# Designing a nanobody against a BrnT family toxin

The target was a bacterial toxin of the BrnT family, the toxic partner in a toxin–antitoxin pair. The binding site covered a helical stretch with acidic and hydrophobic side chains, the loop that followed it, and a few neighbouring residues.

Target sequence: MTPLQLRFVDNAFKHGVTEDEIWEVFLNRNLSCVIVLYRKSGAEKIYNALGASEAGRYLVIGFVKETERTYRVIHANDMKDFERKRFKKLRHKK

Starting nanobody sequence: QVQLVESGGGLVQAGGSLRLSCAASGSISSIYVWGWYRQAPGKQRELVAAINSEGWIYYADSVKGRFTLSRDNAKNTVYLQMNSLKPEDTAVYYCNVRTRRAYWGQGTQVTVSS

The two are predicted to dock like this:
């Protein structure tokens, strides 16, 4: 079994989101997490993972796919109000 | 509906081992994430270890190398093997599984004496 690896840049935690909370979002990736393309900067694609922690904290986690099994997390924030509404709608679709 | 039955907790001396078990029953075919959380008195509940159906596995830094999460899909059971136990591991341990919603075990006490 080859595990997913998350790598964290130094600033990934500056908004008070913990590593545990980020992992909780990614562990639920195919069930209740929504991943969208956020930005392209040249050839680099930045994705947002939208999900909730176990405690119900709604999070937006920015990351780059380095490989199929390694994601580099670049930031994590609480969702804004409109992101929470969008997330709840999209989560029901899954 | 999913029911969870936890077992294997107890009192153990530092350096000892325990194996926690969590057996799931009911509507179990849709379980996507299996995990263990723990909560010590006066502290927030923390994620200890979890595995999802894609084989993504997480261990908290405080338990890496000492705890091993395993899953027996035929028995719908997840295990937490806890070796080299420390007094800091003293907590109530909760099994958690996720389908479209979360399900929690009743909790099992682990007490590690020095």
């Amino acid at each position: 079994m080859t595990p997913l690896q998350l790598r964290f840049v130094d600033n990934a935690f500056k908004h008070g989101v913990t590593e545990d909370e980020i992992w909780e979002v990614f562990l639920n990736r195919n069930l209740s997490c929504v991943i969208v393309l956020y930005r392209k900067s040249g050839a680099e694609k930045i994705y947002n993972a939208l999900g909730a922690s176990e405690a119900g904290r709604y999070l937006v986690i920015g990351f780059v796919k380095e490989t199929e099994r390694t994601y580099r997390v670049i930031h994590a924030n609480d969702m804004k109000d409109f992101e929470r509404k969008r997330f709840k709608k999209l989560r029901h679709k899954k | 509906q999913v029911q969870l039955v936890e077992s294997g907790g107890g009192l153990v001396q530092a350096g000892g081992s325990l194996r926690l078990s969590c057996a799931a029953s009911g509507s179990i075919s849709s379980i996507y994430v299996w995990g263990w959380y723990r909560q010590a008195p006066g502290k927030q509940r923390e994620l200890v270890a979890a595995i999802n159906s894609e084989g993504w596995i997480y261990y908290a830094d405080s338990v890496k190398g000492r705890f091993t999460l395993s899953r027996d899909n035929a028995k719908n059971t997840v295990y937490l093997q806890m070796n080299s136990l420390k007094p800091e591991d003293t907590a109530v341990y909760y099994c958690n599984v996720r389908t479209r919603r979360a399900y929690w075990g009743q909790g099992t006490q682990v007490t590690v004496s020095s």

Numbering runs sequentially along each chain rather than following an antibody scheme. All structures and binding effects described here were computed, and none was measured.

In the starting model, the binder's CDR2 loop made many of the contacts: N52 with target L27, W56 with L4, F26 and R29, and Y58 with D20 and W23. Binder E54 formed a salt bridge with target R29, while the target's own E54 paired with binder R45. Each variant was built on and compared with the best design so far, called the reference.

## 1. Position 99

Changing T to V at position 99 sent computed binding sharply down. This CDR3 threonine had only grazed target L31, and the variant had no reliable pose. Valine has a similar shape but lacks the hydroxyl; so faint a contact did not explain the loss.

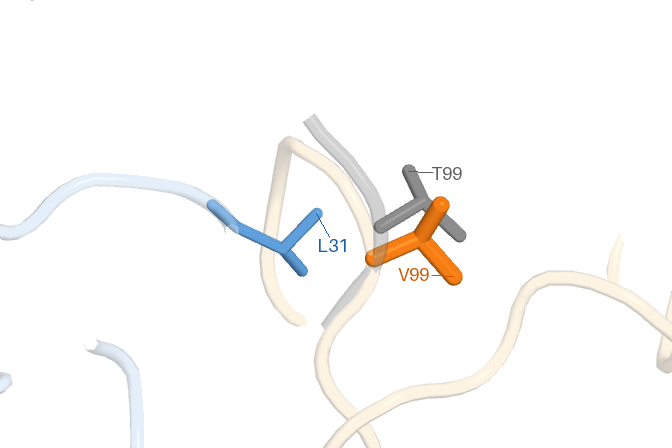
T to V at position 99 beside target L31, with the old side chain gray, the new one orange and target residues blue. Throughout, dashed lines are the polar contacts of just the one model drawn; the text follows the consensus of the predictions, so the two can differ.

## 2. Position 57

With I to T at position 57, the modelled interaction got stronger, and the variant became the reference. The CDR2 isoleucine had brushed target P3 and W23, whereas threonine brushed only W23. A smaller, more polar residue may have suited this edge position, though no new contact accounted for the gain.

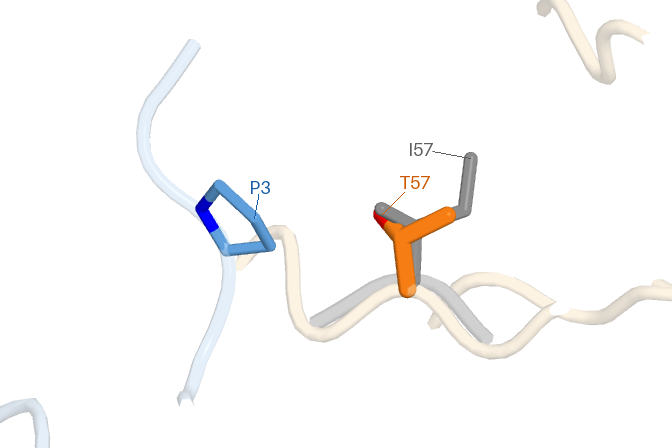
I to T at position 57, shown with target P3.

## 3. Positions 33 and 55

V to I at position 33, together with G to Y at position 55, scored far below the reference in predicted binding. V33 in CDR1 had rested against target L27 and N28, and G55 in CDR2 had just reached P3. No dependable pose remained. Both edits added bulk, and either could have been responsible.

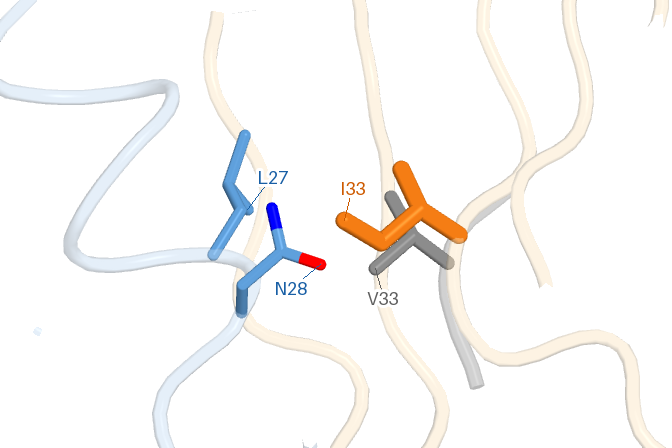
V to I at position 33, shown with target L27 and N28.

## 4. Positions 55 and 99

Computed binding went down with G to M at position 55 and T to Y at position 99. Methionine found no lasting partner. Tyrosine packed against target L31 and made backbone hydrogen bonds with N28 and S32, and binder R98 gained one to the backbone of target E24. However, binder Y32 lost its packing on N28, N30 and L31, so the new contacts may simply have displaced useful ones.

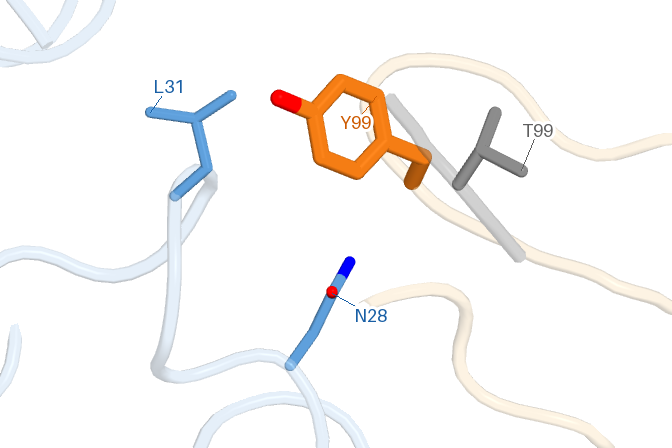
T to Y at position 99, shown with target N28 and L31.

## 5. Position 50

The modelled interaction became much weaker with A to Q at position 50. This CDR2 alanine had sat against target L27, and the variant could not be placed with confidence. A longer, polar side chain probably fitted poorly against the leucine.

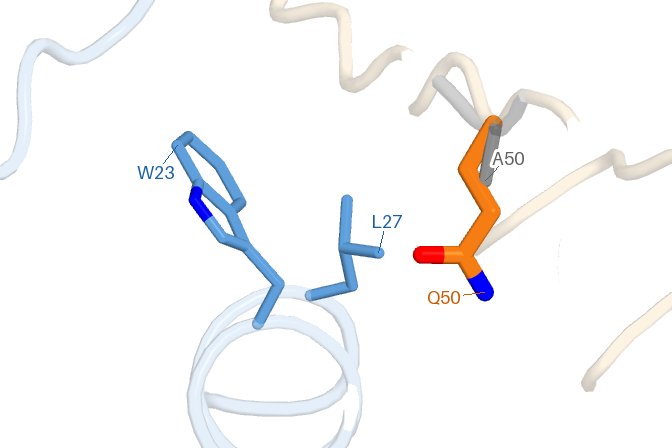
A to Q at position 50, overlaid on the earlier pose with target W23 and L27.

## 6. Positions 32 and 58

Pairing Y to F at position 32 with Y to L at position 58 drove computed binding far down. Y32 had lain against target N28, N30 and L31, and Y58 against W23; the variant had no trustworthy pose. Both positions lost a hydroxyl and position 58 also lost its ring, but the effects could not be separated.

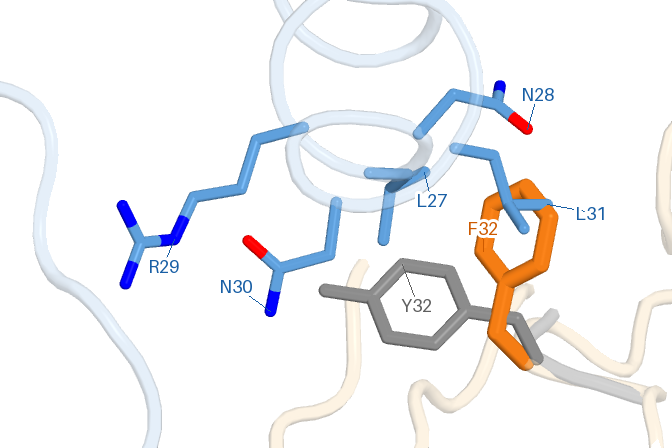
Y to F at position 32, overlaid on the earlier pose with target residues L27 through L31.

## 7. Position 98

R to V at position 98 left the predicted interaction far weaker. The CDR3 arginine had hydrogen-bonded to target N28, and with valine no convincing pose emerged. Losing a long, positive side chain near an acidic target surface was a plausible cause.

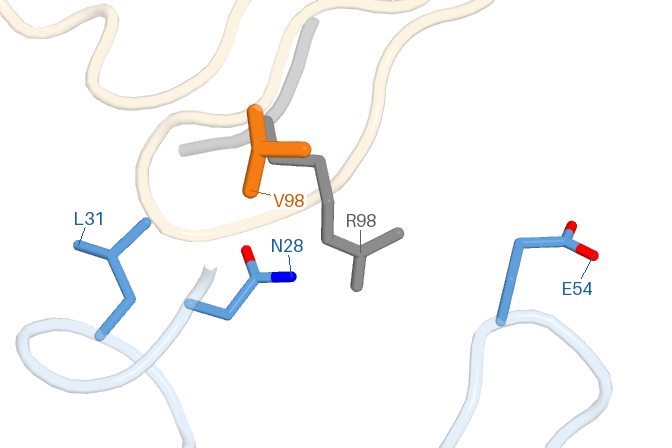
R to V at position 98, shown with target N28, L31 and E54.

## 8. Positions 57 and 58

The variant with T to D at position 57 and Y to W at position 58 scored far below the reference in the model. Both original residues had touched target W23, T57 only lightly, and the pose became uncertain. Aspartate may have been repelled by target E19 and D20, or tryptophan may have been too large.

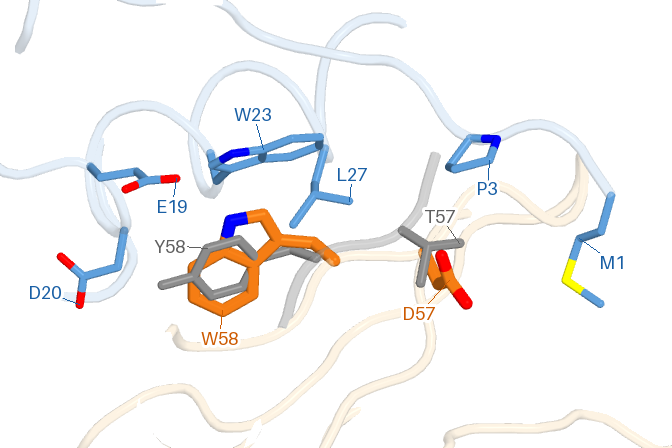
T to D at position 57 and Y to W at position 58, overlaid on the earlier pose with target residues including E19, D20 and W23.

## 9. Position 58

Computed binding went up with Y to H at position 58, making this the new reference. Tyrosine had packed on target W23. Histidine kept that contact, also packed on E19, and hydrogen-bonded to D20 and W23, while binder Y37 gained packing on target E24. A compact ring with polar nitrogens seemed well suited to a spot where aromatic and acidic groups met.

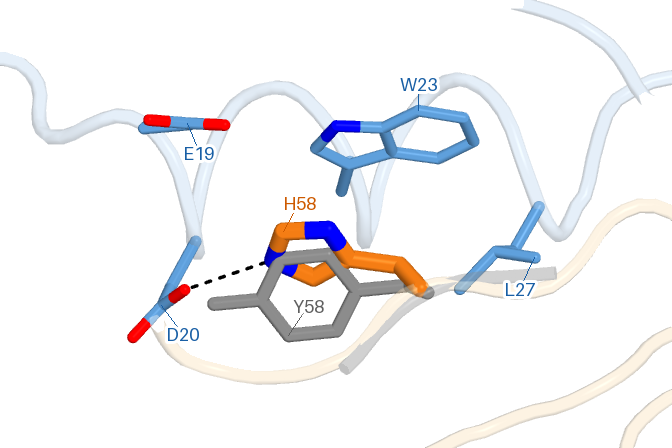
Y to H at position 58, shown with target E19, D20, W23 and L27.

## 10. Position 100

After R to L at position 100, the modelled interaction was much weaker. This CDR3 arginine had only skimmed target L31, yet the variant had no reliable pose. The contacts offered no explanation, although the lost positive charge may have mattered.

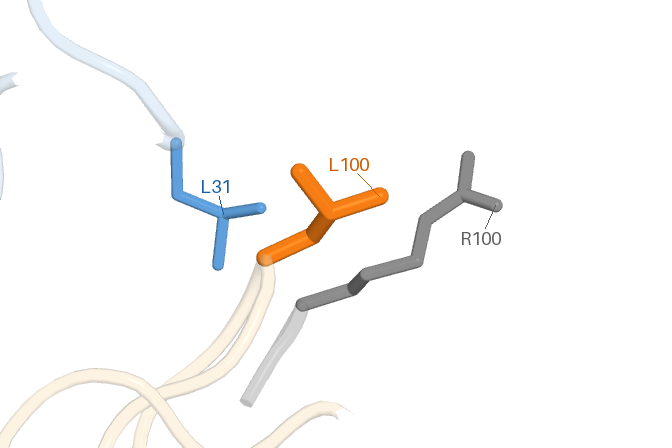
R to L at position 100, shown with target L31.

## 11. Position 55

G to K at position 55 brought computed binding steeply down, with no dependable pose. Glycine's slight contact with target P3 hardly accounted for that. All three variants replacing it had fallen below their references, suggesting that CDR2 benefited from glycine's small size or backbone freedom.

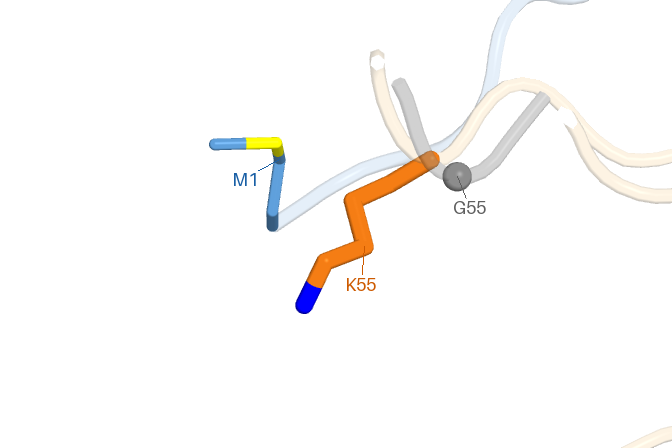
G to K at position 55, shown with target M1.

## 12. Positions 58 and 98

Combining H to Y at position 58 with R to K at position 98 weakened the modelled interaction. Tyrosine packed on target D20 and W23 but lacked histidine's hydrogen bonds. Lysine traded the bond to target N28 for packing on L31 and a salt bridge with target E54. Binder Y32 and L47 lost contacts, while binder S53 and E54 gained them with target N30. Given variant 9, reversing the histidine edit probably contributed to the drop.

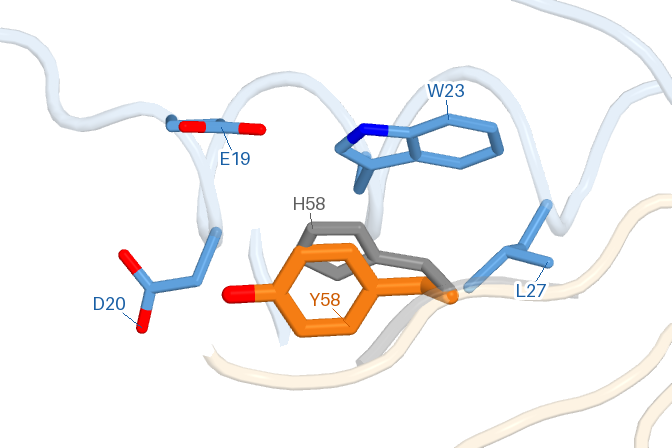
H to Y at position 58, shown with target E19, D20, W23 and L27.

## 13. Position 98

With R to Y at position 98, predicted binding fell far below that of the reference. Arginine had bonded to target N28, whereas the tyrosine variant could not be placed reliably. Both uncharged replacements had lost the pose while lysine had kept one, pointing to a role for positive charge.

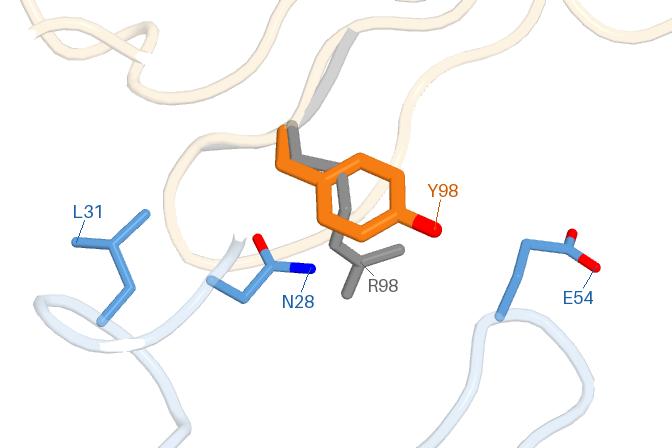
R to Y at position 98, shown with target N28, L31 and E54.

## 14. Positions 52 and 100

N to Y at position 52 and R to F at position 100 together made the modelled interaction far weaker. N52 had packed on target L27 and hydrogen-bonded to its backbone, while R100 had grazed L31. No credible pose remained. Crowding at 52 or lost charge at 100 could each have been the cause.

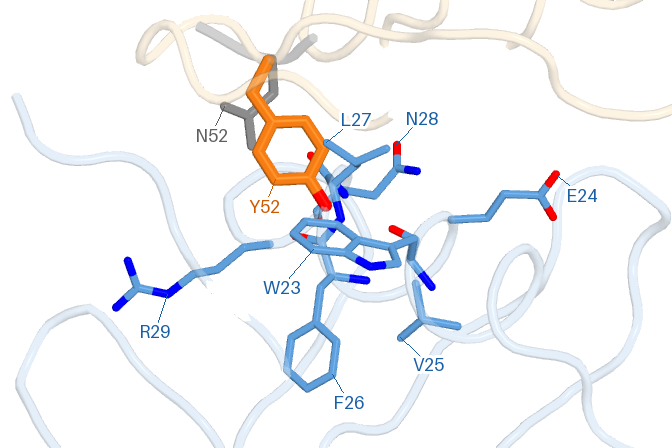
N to Y at position 52, overlaid on the earlier pose with target residues W23 through R29.

## 15. Positions 31 and 98

I to N at position 31, with R to K at position 98, scored above the reference in computed binding, and both edits were carried forward. The CDR1 isoleucine had had no stable partner, but asparagine packed on target N30 and L31, as binder Y32 let go of N28 and N30. Lysine only brushed target N28, L31 and E54, so arginine's hydrogen bond appeared dispensable. Asparagine may have suited this largely polar loop, though neither edit was tested alone.

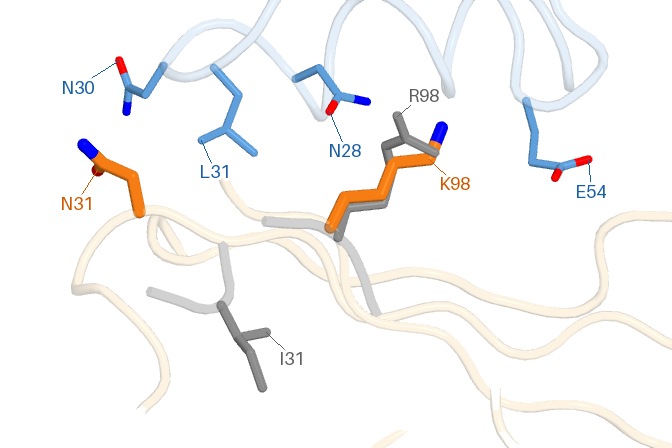
I to N at position 31 and R to K at position 98, shown with target N28, N30, L31 and E54.

## 16. Position 32

Computed binding was essentially unchanged by Y to V at position 32, and the reference stayed. Both side chains merely grazed target L31, so the ring apparently added little by this stage. Binder N31 gained a hydrogen bond to the backbone of target N30 and Y37 gained packing on E24, while binder K64 lost its salt bridge with target E19.

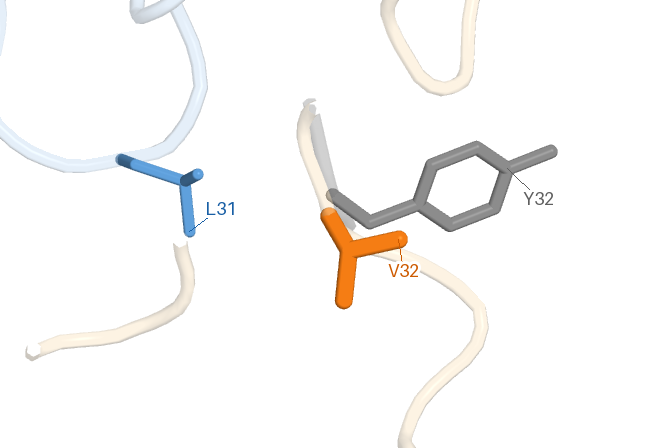
Y to V at position 32, shown with target L31.

## 17. Position 52

N to I at position 52 greatly weakened the modelled interaction. Isoleucine could not replace asparagine's hydrogen bond to the backbone of target L27, and only brushed L27, R29 and R69. The pose shifted: binder Q44, L47 and W56 found new contacts, but N31 and V33 lost packing on the target. The asparagine probably helped hold the binder in register.

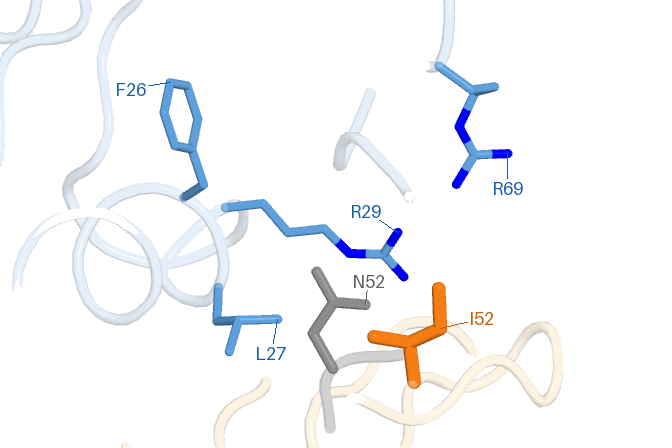
N to I at position 52, shown with target F26, L27, R29 and R69.

## The resulting design

The best design was variant 15, carrying I to N at position 31, I to T at position 57, Y to H at position 58 and R to K at position 98. Its predicted binding was far above that of the starting design, and its interface was modelled with confidence.

Final sequence: QVQLVESGGGLVQAGGSLRLSCAASGSISSNYVWGWYRQAPGKQRELVAAINSEGWTHYADSVKGRFTLSRDNAKNTVYLQMNSLKPEDTAVYYCNVKTRRAYWGQGTQVTVSS

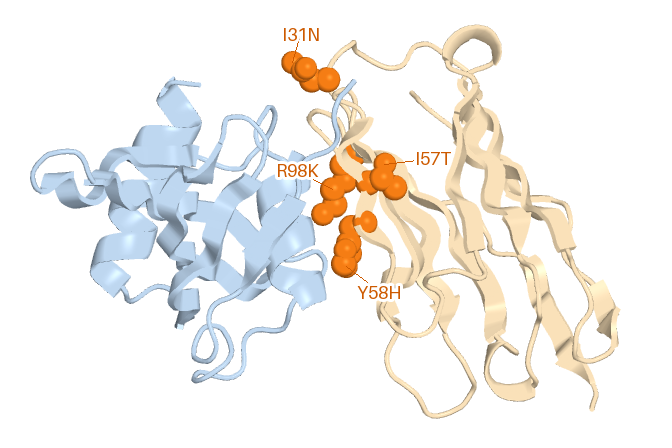
The whole final complex, with the target pale blue, the binder pale orange and side chains that differ from the start as orange spheres.

## What this target wants from a binder

The predictions favored a close fit around target L27, with a small alanine at binder position 50, valine at 33, and asparagine at 52 bonding to the backbone. They favored histidine at 58 against target E19, D20 and W23, and threonine over isoleucine at 57. Asparagine at 31, against target N30 and L31, was favored together with lysine at 98.

Several unedited residues also carried the modelled interface. Binder W56 supplied an aromatic surface for target L4, F26 and R29, and Y37 hydrogen-bonded to target E24. Salt bridges joined binder E54 to target R29, binder R45 to target E54, and binder K64 to target E19.

The predictions argued against enlarging positions 50 and 55, putting hydrophobic residues at 52, removing the positive charge at 98 or 100, and replacing T99 with valine. Even residues that scarcely touched the target could not be assumed free to change.